Target: HTH marR-type domain-containing protein from Secundilactobacillus, sequence: MLTTAQLAGMRRFDRNYTYRLGLLAKHVFDTNLSWPEARVLMLIAETAPTSPKTVAAGLALDRSYTSRLINRLMAQSLLTKTPSAEDSRAVILELTTTGKQLNDTLNQLSDQQLRQLLDPLSPEEQQQVFDAIETLNRLLLP

Starting binder, a nanobody numbered straight along its chain: DVQLQASGGGSVQAGGSLRLSCVASQNIFYGTPLGWYRQVPGSQRERVALIVYGFTEYAGSVEGRFTISRDNAKNSIYLQMNNLKPEDSAVYYCRASESYSYWGQGTQVTVSS

Folding the sequences together gives this model.
């Protein structure tokens, strides 16, 4: 049986960890991207060549909102939209060279943030964190 | 750092079935985009199946015939291919995307008339 204390503890962790990760910031790290824009860029990097439909569905975002995010990224020369050779009504999304470089920078900055969080811990404490993450992934994020 | 091992290719008559497997060297986290791609000599790799979170997507040429799945307990990605056609003949690759894209070794699928 879940208790009120257990639920409150989990809610507190959620709020603290998202604060610790900087998710409340207007921009991701020291970039000009908002968090939704960064997530769209990252998914395109991971699934390119891809489509606006795939991006919206993959992030569980509204299609109109996703289109606006894509357009903002295009305006920054971070991705291209081209017609599909197989269906001229469909479009293909790919990152530009600049978009790929920014995605790499985002990954490097994320790694730096994780090192700042974990480096003060002993190796044994770091292993406890990784074991806990493994448990959470297995039980909550199958 | 993720190593992918693909297997299950082979020769089959048209209308037959094959199941491709791809085993990852470490756990595949929820939300990691997973895909199967194929390449015919002289062409670019074509994505035939994608899974991202609970969303799956298939190329039109294989929709209804191919099914992508994953088994997190076995760190594995599968492609069930039914009602195979000669035009499905290709080298098939699995892909897992985290910060970087990781590709498996290709496995040959040959469908004869």
């Amino acid at each position: 049986m879940l208790t009120t204390a257990q639920l409150a503890g989990m809610r507190r962790f959620d709020r603290n960890y998202t604060y610790r990760l900087g998710l409340l910031a207007k921009h991701v790290f020291d970039t000009n991207l908002s968090w939704p824009e960064a997530r769209v860029l990252m998914l395109i990097a991971e699934t390119a060549p891809t489509s606006p439909k795939t991006v919206a569905a993959g992030l569980a975002l509204d299609r109109s909102y996703t289109s606006r995010l894509i357009n903002r990224l295009m305006a920054q020369s971070l991705l291209t939209k081209t017609p599909s050779a197989e269906d001229s009504r469909a479009v293909i999304l790919e990152l530009t060279t600049t978009g790929k470089q920014l995605n790499d920078t985002l990954n490097q900055l994320s790694d730096q943030q994780l090192r700042q969080l974990l480096d003060p811990l002993s190796p044994e404490e770091q292993q406890q964190v990784f074991d806990a993450i493994e448990t959470l992934n297995r039980l909550l994020l199958p | 750092d993720v190593q992918l091992q693909a297997s299950g290719g082979g020769s089959v008559q048209a209308g037959g079935s094959l199941r491709l497997s791809c085993v990852a060297s470490q756990n595949i986290f929820y939300g990691t985009p997973l895909g199967w791609y194929r390449q015919v000599p002289g062409s670019q790799r074509e994505r035939v199946a994608l899974i991202v979170y609970g969303f799956t997507e298939y190329a039109g040429s294989v929709e209804g015939r191919f099914t992508i799945s994953r088994d997190n307990a076995k760190n594995s990605i599968y492609l069930q291919m039914n009602n195979l056609k000669p035009e499905d003949s290709a080298v098939y690759y699995c892909r897992a995307s985290e910060s970087y894209s990781y590709w498996g070794q290709g496995t040959q699928v040959t469908v004869s008339s």

Every structure and every outcome below was computed; nothing here has been measured in a laboratory.

## Round 1: S99->Q

The first substitution was S99->Q, in CDR3 of the binder. The serine rested against target N107. With glutamine there, the modelled interface deteriorated, and the starting binder remained the current lead. The model could not place Q99 with any confidence, so the contacts say little about why. One possible reason is size: glutamine is much bulkier than serine.

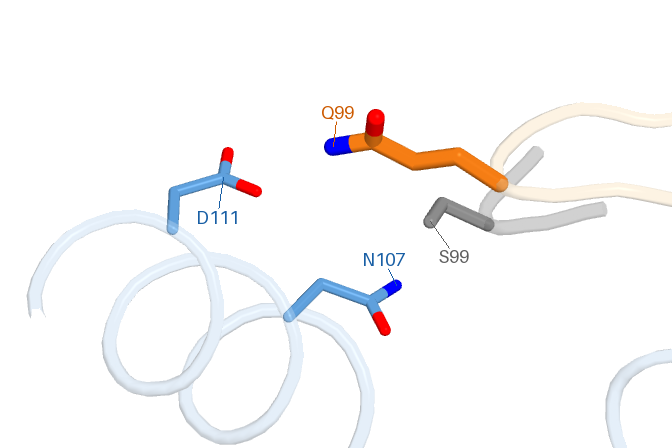
Close-up of S99->Q near target N107 and D111, with the old side chain in gray, the new one in orange and the target's residues in blue. These views use one predicted model apiece and draw its polar contacts as dashes; some don't hold up in repeat predictions, and the text doesn't count them.

## Round 2: V52->Q

V52 sits in CDR2, where its side chain lay against target G58. The substitution V52->Q was predicted to bind far worse, so the current lead was unchanged. Q52 had no reliable position in the model. The likely problem is polarity: glutamine replaces a compact, water-avoiding side chain with one that prefers water or a hydrogen-bonding partner.

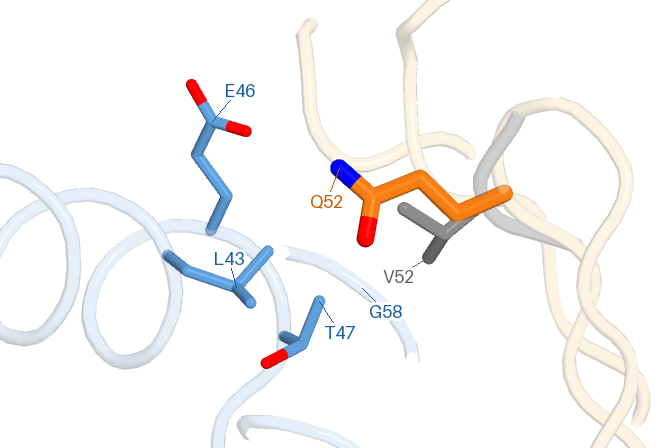
Close-up of V52->Q, with target L43, E46, T47 and G58.

## Round 3: F29->Y + Y53->Q + F55->L

This round combined three substitutions: F29->Y in CDR1, and Y53->Q and F55->L in CDR2. F29 had only grazed target N137, Y53 hydrogen-bonded to target R39, and F55 lay against target T54 and A57.

Together they were expected to hurt, and the lead stayed as it was. Y29 made fuller contact with N137, Q53 hydrogen-bonded through its side chain to the backbone of G58, and binder R47 gained a similar bond to the backbone of P49. However, L55 kept only A57, and V52 lost G58. The smaller, non-aromatic leucine may have cost contact area, but the three effects cannot be separated.

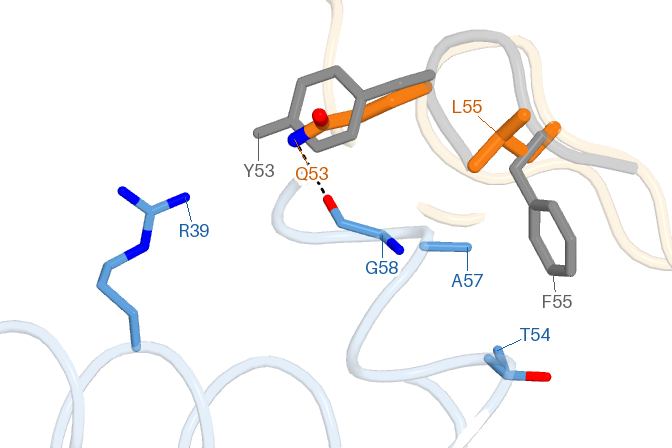
Close-up of Y53->Q and F55->L, with target R39, T54, A57 and G58.

## Round 4: N27->S

N27, in CDR1, hydrogen-bonded to target E134. After N27->S the predicted binding was about the same, and the current lead was kept. The shorter serine hardly reached E134, while binder Y30 picked up contacts with target N137 and R138. Those new contacts may have offset the missing hydrogen bond.

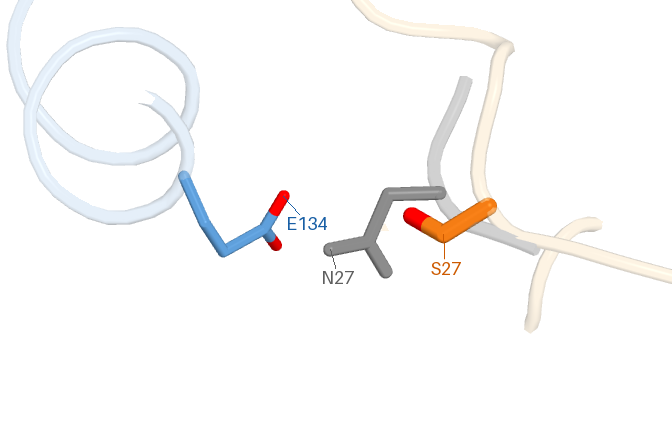
Close-up of N27->S beside target E134.

## Round 5: F29->P

Here F29, still only grazing target N137, was replaced by proline: F29->P. The modelled interaction became far weaker, and the substitution was dropped. P29 could not be positioned with confidence. Proline is rigid and much smaller than phenylalanine, which probably suits neither this loop nor the surface it faces.

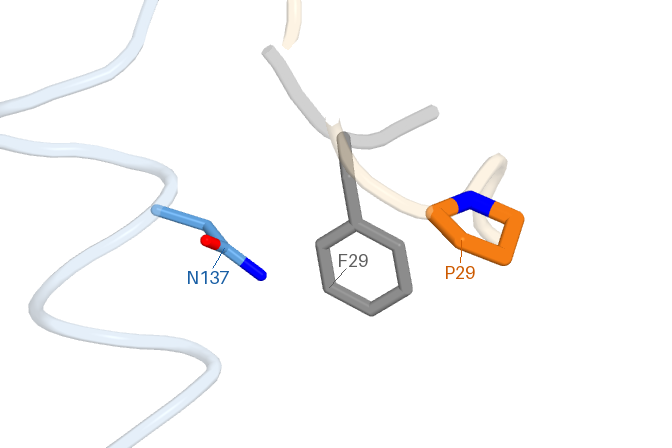
Close-up of F29->P beside target N137.

## Round 6: Y53->R

Y53, in CDR2, was hydrogen-bonded to target R39 when Y53->R was tried. The modelled interface improved, and this design became the current lead.

The contacts do not readily explain the gain. R53 lost the bond and sat near R39, another positive charge, which should be unfavorable. Elsewhere, the side chain of R47 gained a hydrogen bond to the backbone of target P49 and F55 reached K53, while E57 lost some of its contact with T54. The benefit may lie in those neighboring changes.

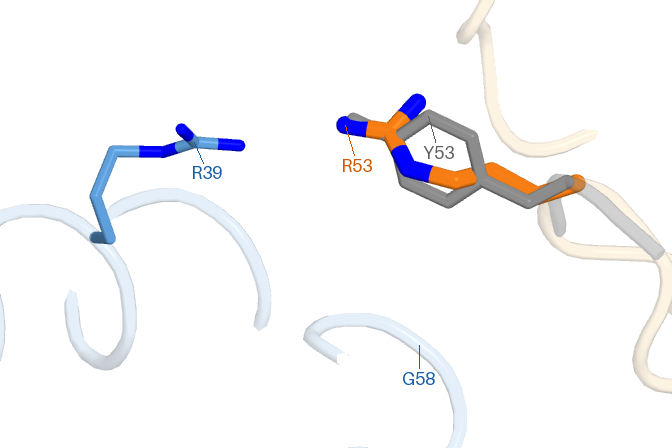
Close-up of Y53->R, with target R39 and G58.

## Round 7: L50->Q

L50, in CDR2, rested against target T47. L50->Q was predicted to bind worse, so the lead from round 6 stood. Q50 still touched T47, and R53 now met G58, but V52 moved its contact from G58 to T54. A polar side chain in leucine's place is the simplest explanation, since glutamine loses more than leucine does when shielded from water.

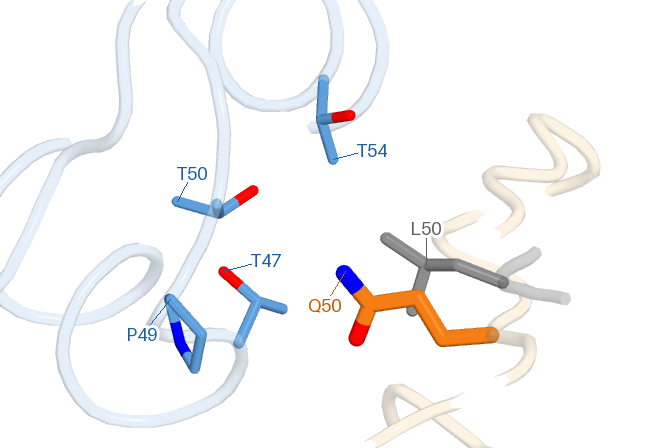
Close-up of L50->Q, with target T47, P49, T50 and T54.

## Round 8: Y30->R

In the current lead, Y30 of CDR1 lay against target L141 and P142. Y30->R left the predicted binding essentially level, and the lead was not replaced. R30 merely brushed P142, and P33 lost its contact with E46. In exchange, F29 reached L141 and R53 met G58. These gains and losses may roughly cancel.

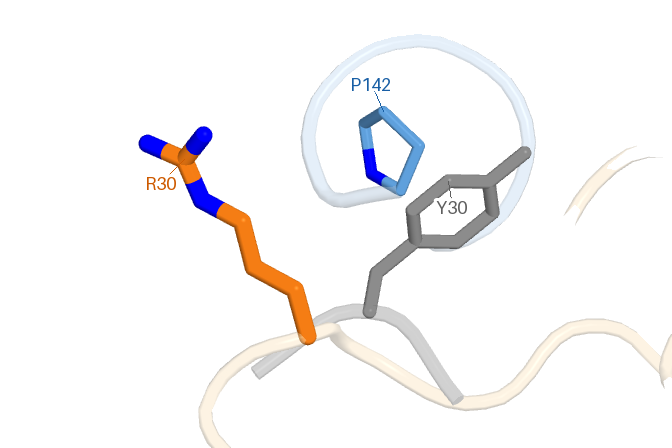
Close-up of Y30->R beside target P142, with the old binder laid onto the new pose.

## Round 9: V52->A

Position 52 came up again, this time as V52->A, with the valine still against target G58. This smaller substitution was also expected to hurt badly, and it was not carried forward. A52 made no lasting contact with the target, Y30 lost L141, and F55 lost K53. Alanine is nonpolar like valine but smaller, so it probably leaves a space unfilled.

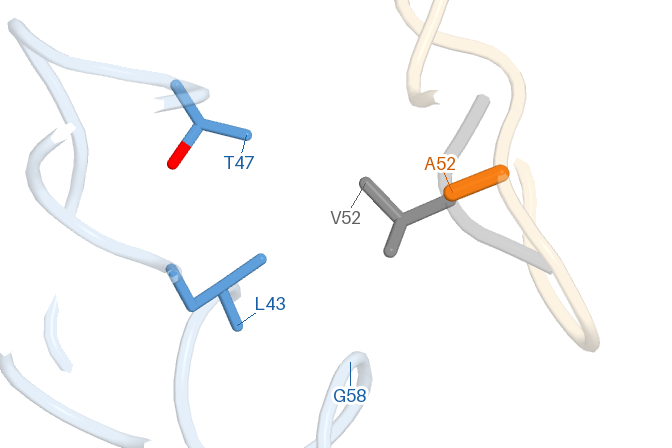
Close-up of V52->A, with target L43, T47 and G58.

## Round 10: S97->A

S97, in CDR3, touched target E46 and hydrogen-bonded through its side chain to that residue's backbone. S97->A removed the group that made this bond, yet the design was predicted to bind better and became the current lead. A97 still rested against E46, and the side chain of binder R95 now hydrogen-bonded to the E46 backbone. That replacement bond may be why the loss did no harm.

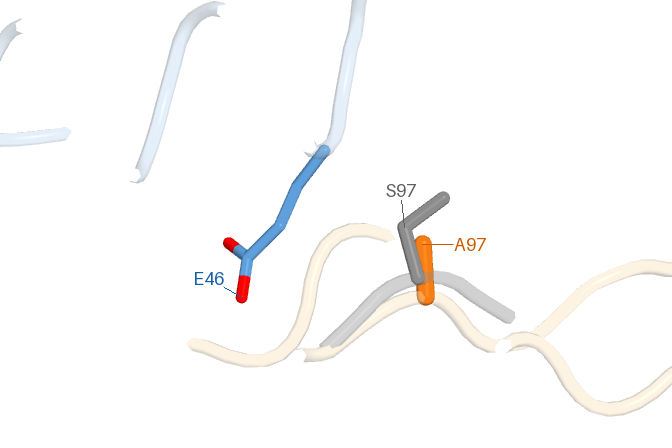
Close-up of S97->A beside target E46.

## Round 11: N27->Y

N27 was still hydrogen-bonded to target E134 when N27->Y was tried. The modelled interaction got weaker, and the lead from round 10 was kept. Y27 lost that bond but lay against target N137, R138 and P142, and F29 gained L141. On contacts alone this looks like a fair trade, so the contacts do not account for the drop.

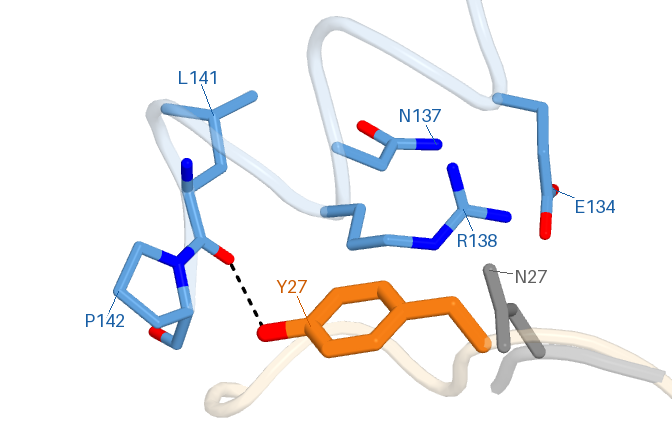
Close-up of N27->Y, with target E134, N137, R138, L141 and P142.

## Round 12: P33->K + R53->L + E57->H

Three substitutions came together: P33->K in CDR1, with R53->L and E57->H in CDR2. P33 lay against target E46 and T47, the side chain of R53 hydrogen-bonded to the backbone of G58, and E57 hydrogen-bonded to T54.

The modelled interface deteriorated sharply, leaving the lead in place. None of the three new residues could be placed reliably. Leucine cannot form the side-chain hydrogen bond that R53 made, which may be part of the cause, but no single change can be blamed.

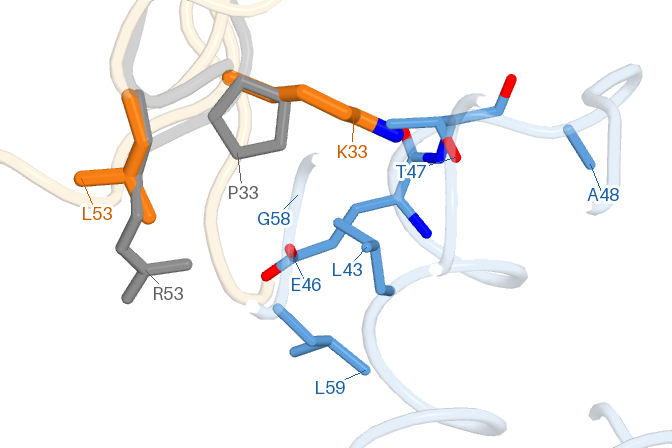
Close-up of P33->K and R53->L, with target L43, E46, T47, A48, G58 and L59, the variant laid onto the earlier design's pose.

## Round 13: N27->Y + Y30->N + S99->G

This round joined N27->Y and Y30->N in CDR1 with S99->G in CDR3. N27 hydrogen-bonded to target E134. Y30 touched L141 and hydrogen-bonded through its backbone to N137. S99 only skimmed N107.

The combination was predicted to bind better, and it became the current lead. Y27 lay against N137, R138 and P142, N30 against P142, and F29 reached L141. The backbone of G99 hydrogen-bonded to E46 and N107, while Y100 touched N107 and hydrogen-bonded to D111. P33 lost E46. Glycine's small size may let CDR3 sit closer. N27->Y alone had fared worse in round 11, so the gain depends on its companions, though their shares are unknown.

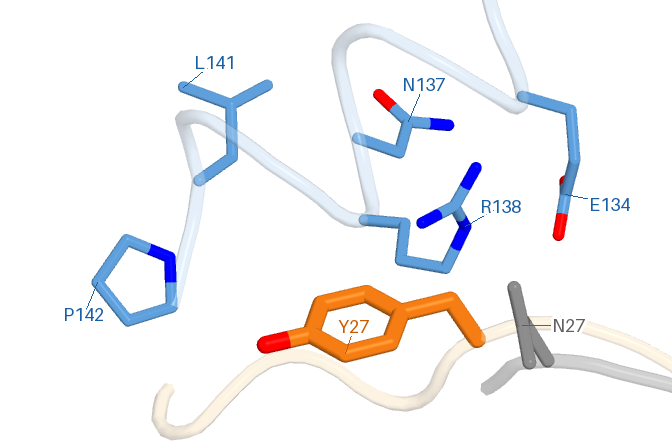
Close-up of N27->Y, with target E134, N137, R138, L141 and P142.

## Round 14: F29->L + R95->W + G99->Q

The substitutions were F29->L in CDR1, and R95->W and G99->Q in CDR3. F29 touched target N137 and L141, the side chain of R95 hydrogen-bonded to the E46 backbone, and the backbone of G99 bonded to E46 and N107.

The trio was expected to hurt, so the lead did not change. L29 kept both of its contacts. W95 lost the bond to E46 and rested on T47, and L50 gained T54. Q99 kept its backbone bond to E46 and touched N107, but Y100 lost both N107 and D111. The bulk of Q99 may have disturbed its neighbor Y100, although three changes were made at once.

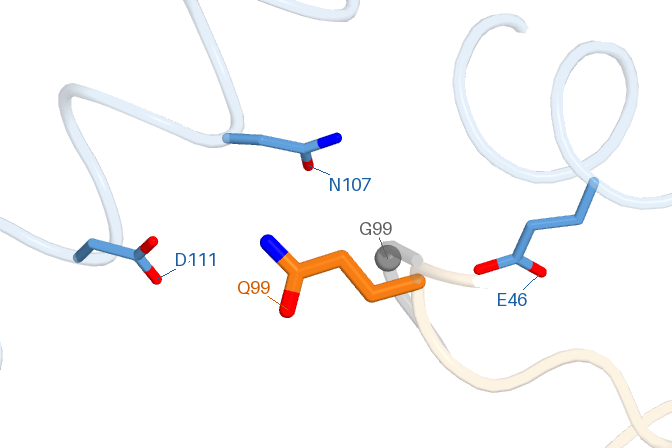
Close-up of G99->Q, with target E46, N107 and D111.

## Round 15: A97->N

A97, in CDR3, lay against target E46. A97->N was predicted to bind worse and was set aside. N97 still touched E46, but the losses were around it: R95's bond to the E46 backbone, G99's backbone bond to N107, and Y100's contact with N107. Asparagine is larger and more polar than alanine, and may crowd this part of the loop.

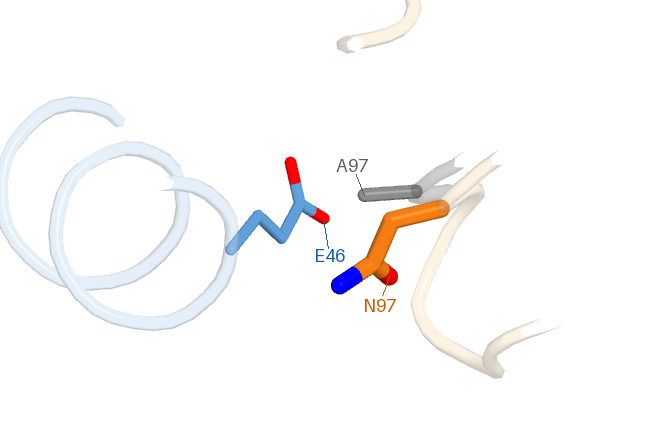
Close-up of A97->N beside target E46.

## Round 16: Y27->E + R95->F + G99->R

This round paired Y27->E in CDR1 with R95->F and G99->R in CDR3. Y27 touched target N137, R138 and P142, R95 bonded through its side chain to the E46 backbone, and G99 bonded through its own backbone to E46 and N107.

Predicted binding fell steeply, and the lead held. R99 did form a salt bridge with target D111 and touched N107, and P33 regained E46. But E27 and F95 found no stable contact, F29 lost L141, E57 lost a hydrogen bond to S51, and Y100 lost N107. The new salt bridge probably could not repay so many losses.

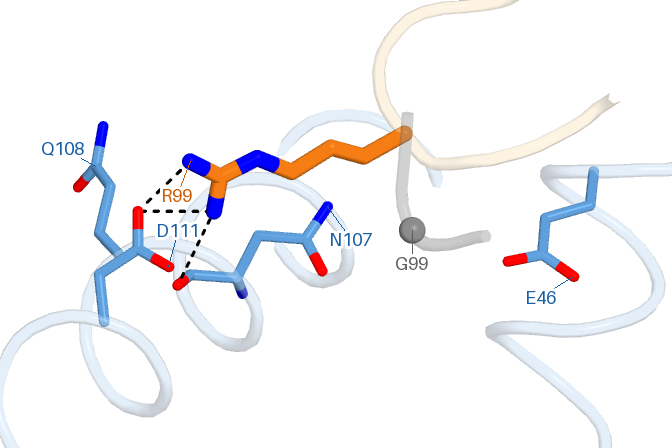
Close-up of G99->R, with target E46, N107, Q108 and D111.

## Round 17: F29->M

F29, touching target N137 and L141, was replaced on its own: F29->M. The prediction barely moved, and the lead was retained. M29 met the same two residues, and the backbone of Y27 gained a hydrogen bond to E134. Methionine is also long and hydrophobic, which likely explains why it could stand in.

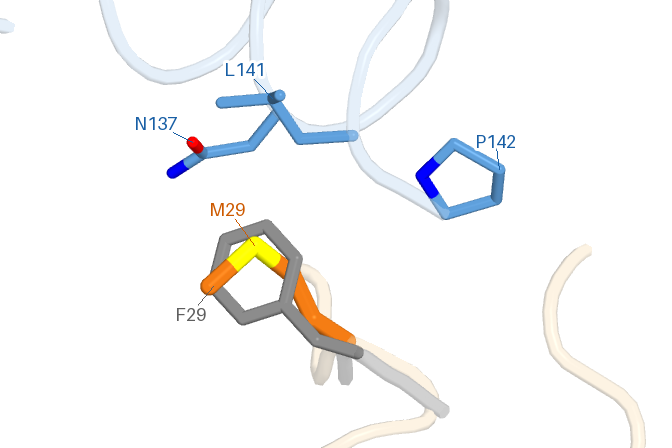
Close-up of F29->M, with target N137, L141 and P142.

## Round 18: Y27->E + P33->A + Y100->G

The substitutions were Y27->E and P33->A in CDR1 and Y100->G in CDR3. Y27 touched target N137, R138 and P142, P33 lay against L43 and T47, and Y100 touched N107 and hydrogen-bonded to D111.

The modelled interface deteriorated greatly, and the lead was kept. The binder settled in a different position: E27 and G100 made no lasting contact, A33 only grazed T47, and F29 and N30 lost their partners, while Q26 gained E134. Glycine has no side chain to replace what Y100 offered, but the blame cannot be divided among the three.

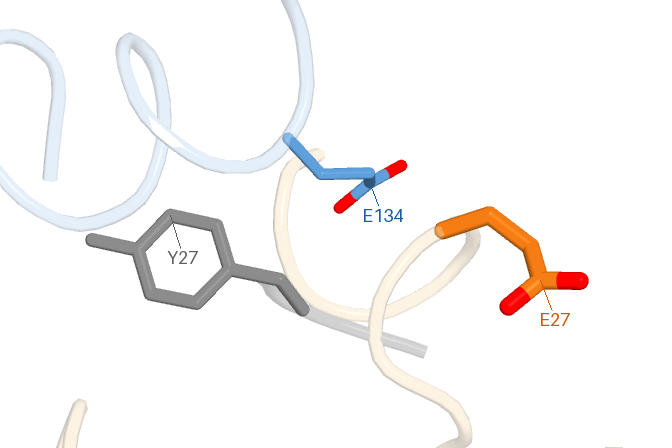
Close-up of Y27->E beside target E134, with the old binder laid onto the new pose.

## The best design

The overall best is the design from round 13. It carries N27->Y + Y30->N + Y53->R + S97->A + S99->G and is predicted to bind far better than the starting binder.

Final binder: DVQLQASGGGSVQAGGSLRLSCVASQYIFNGTPLGWYRQVPGSQRERVALIVRGFTEYAGSVEGRFTISRDNAKNSIYLQMNNLKPEDSAVYYCRAAEGYSYWGQGTQVTVSS

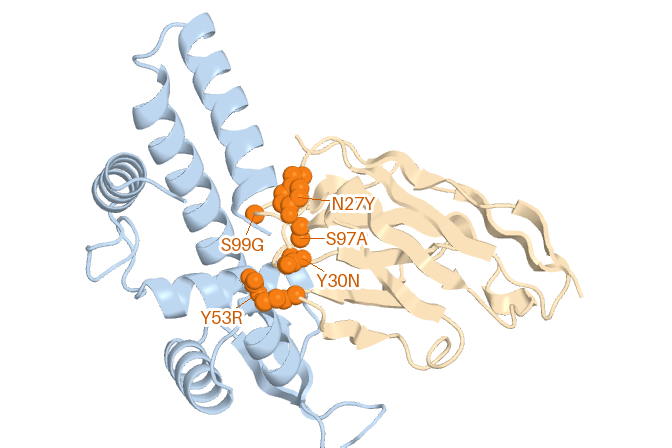
The whole final complex, with the target in pale blue, the binder in pale orange and the side chains that differ from the start as orange spheres.

## What this target wants from a binder

The clearest lesson is at position 52. The predictions favor valine facing target G58; both a polar and a smaller replacement were far worse. Nearby, they favor a hydrophobic residue at 50, against T47, and arginine over tyrosine at 53, though the contacts leave that gain unexplained. F55 and E57 also make contacts in CDR2, but they were changed only alongside other residues.

In CDR1, position 29 favors a long hydrophobic side chain near N137 and L141: methionine matched phenylalanine, while proline was far worse. Tyrosine at 27 is favored only in company with N30 and G99, and glutamate there appeared only in combinations that did badly. P33 is best left alone, with the caution that it too was never tested singly.

In CDR3, the predictions favor small residues at 97 and 99, beside E46 and N107. Alanine beat both serine and asparagine at 97. At 99, glutamine was worse than serine, and the larger replacements for glycine did poorly in mixed rounds. Keeping R95, for its bond to the E46 backbone, and Y100, for N107 and D111, looks sensible, though less certain. Above all, the predictions favor avoiding bulk in the tight part of CDR3 and polar groups where CDR2 needs hydrophobic ones.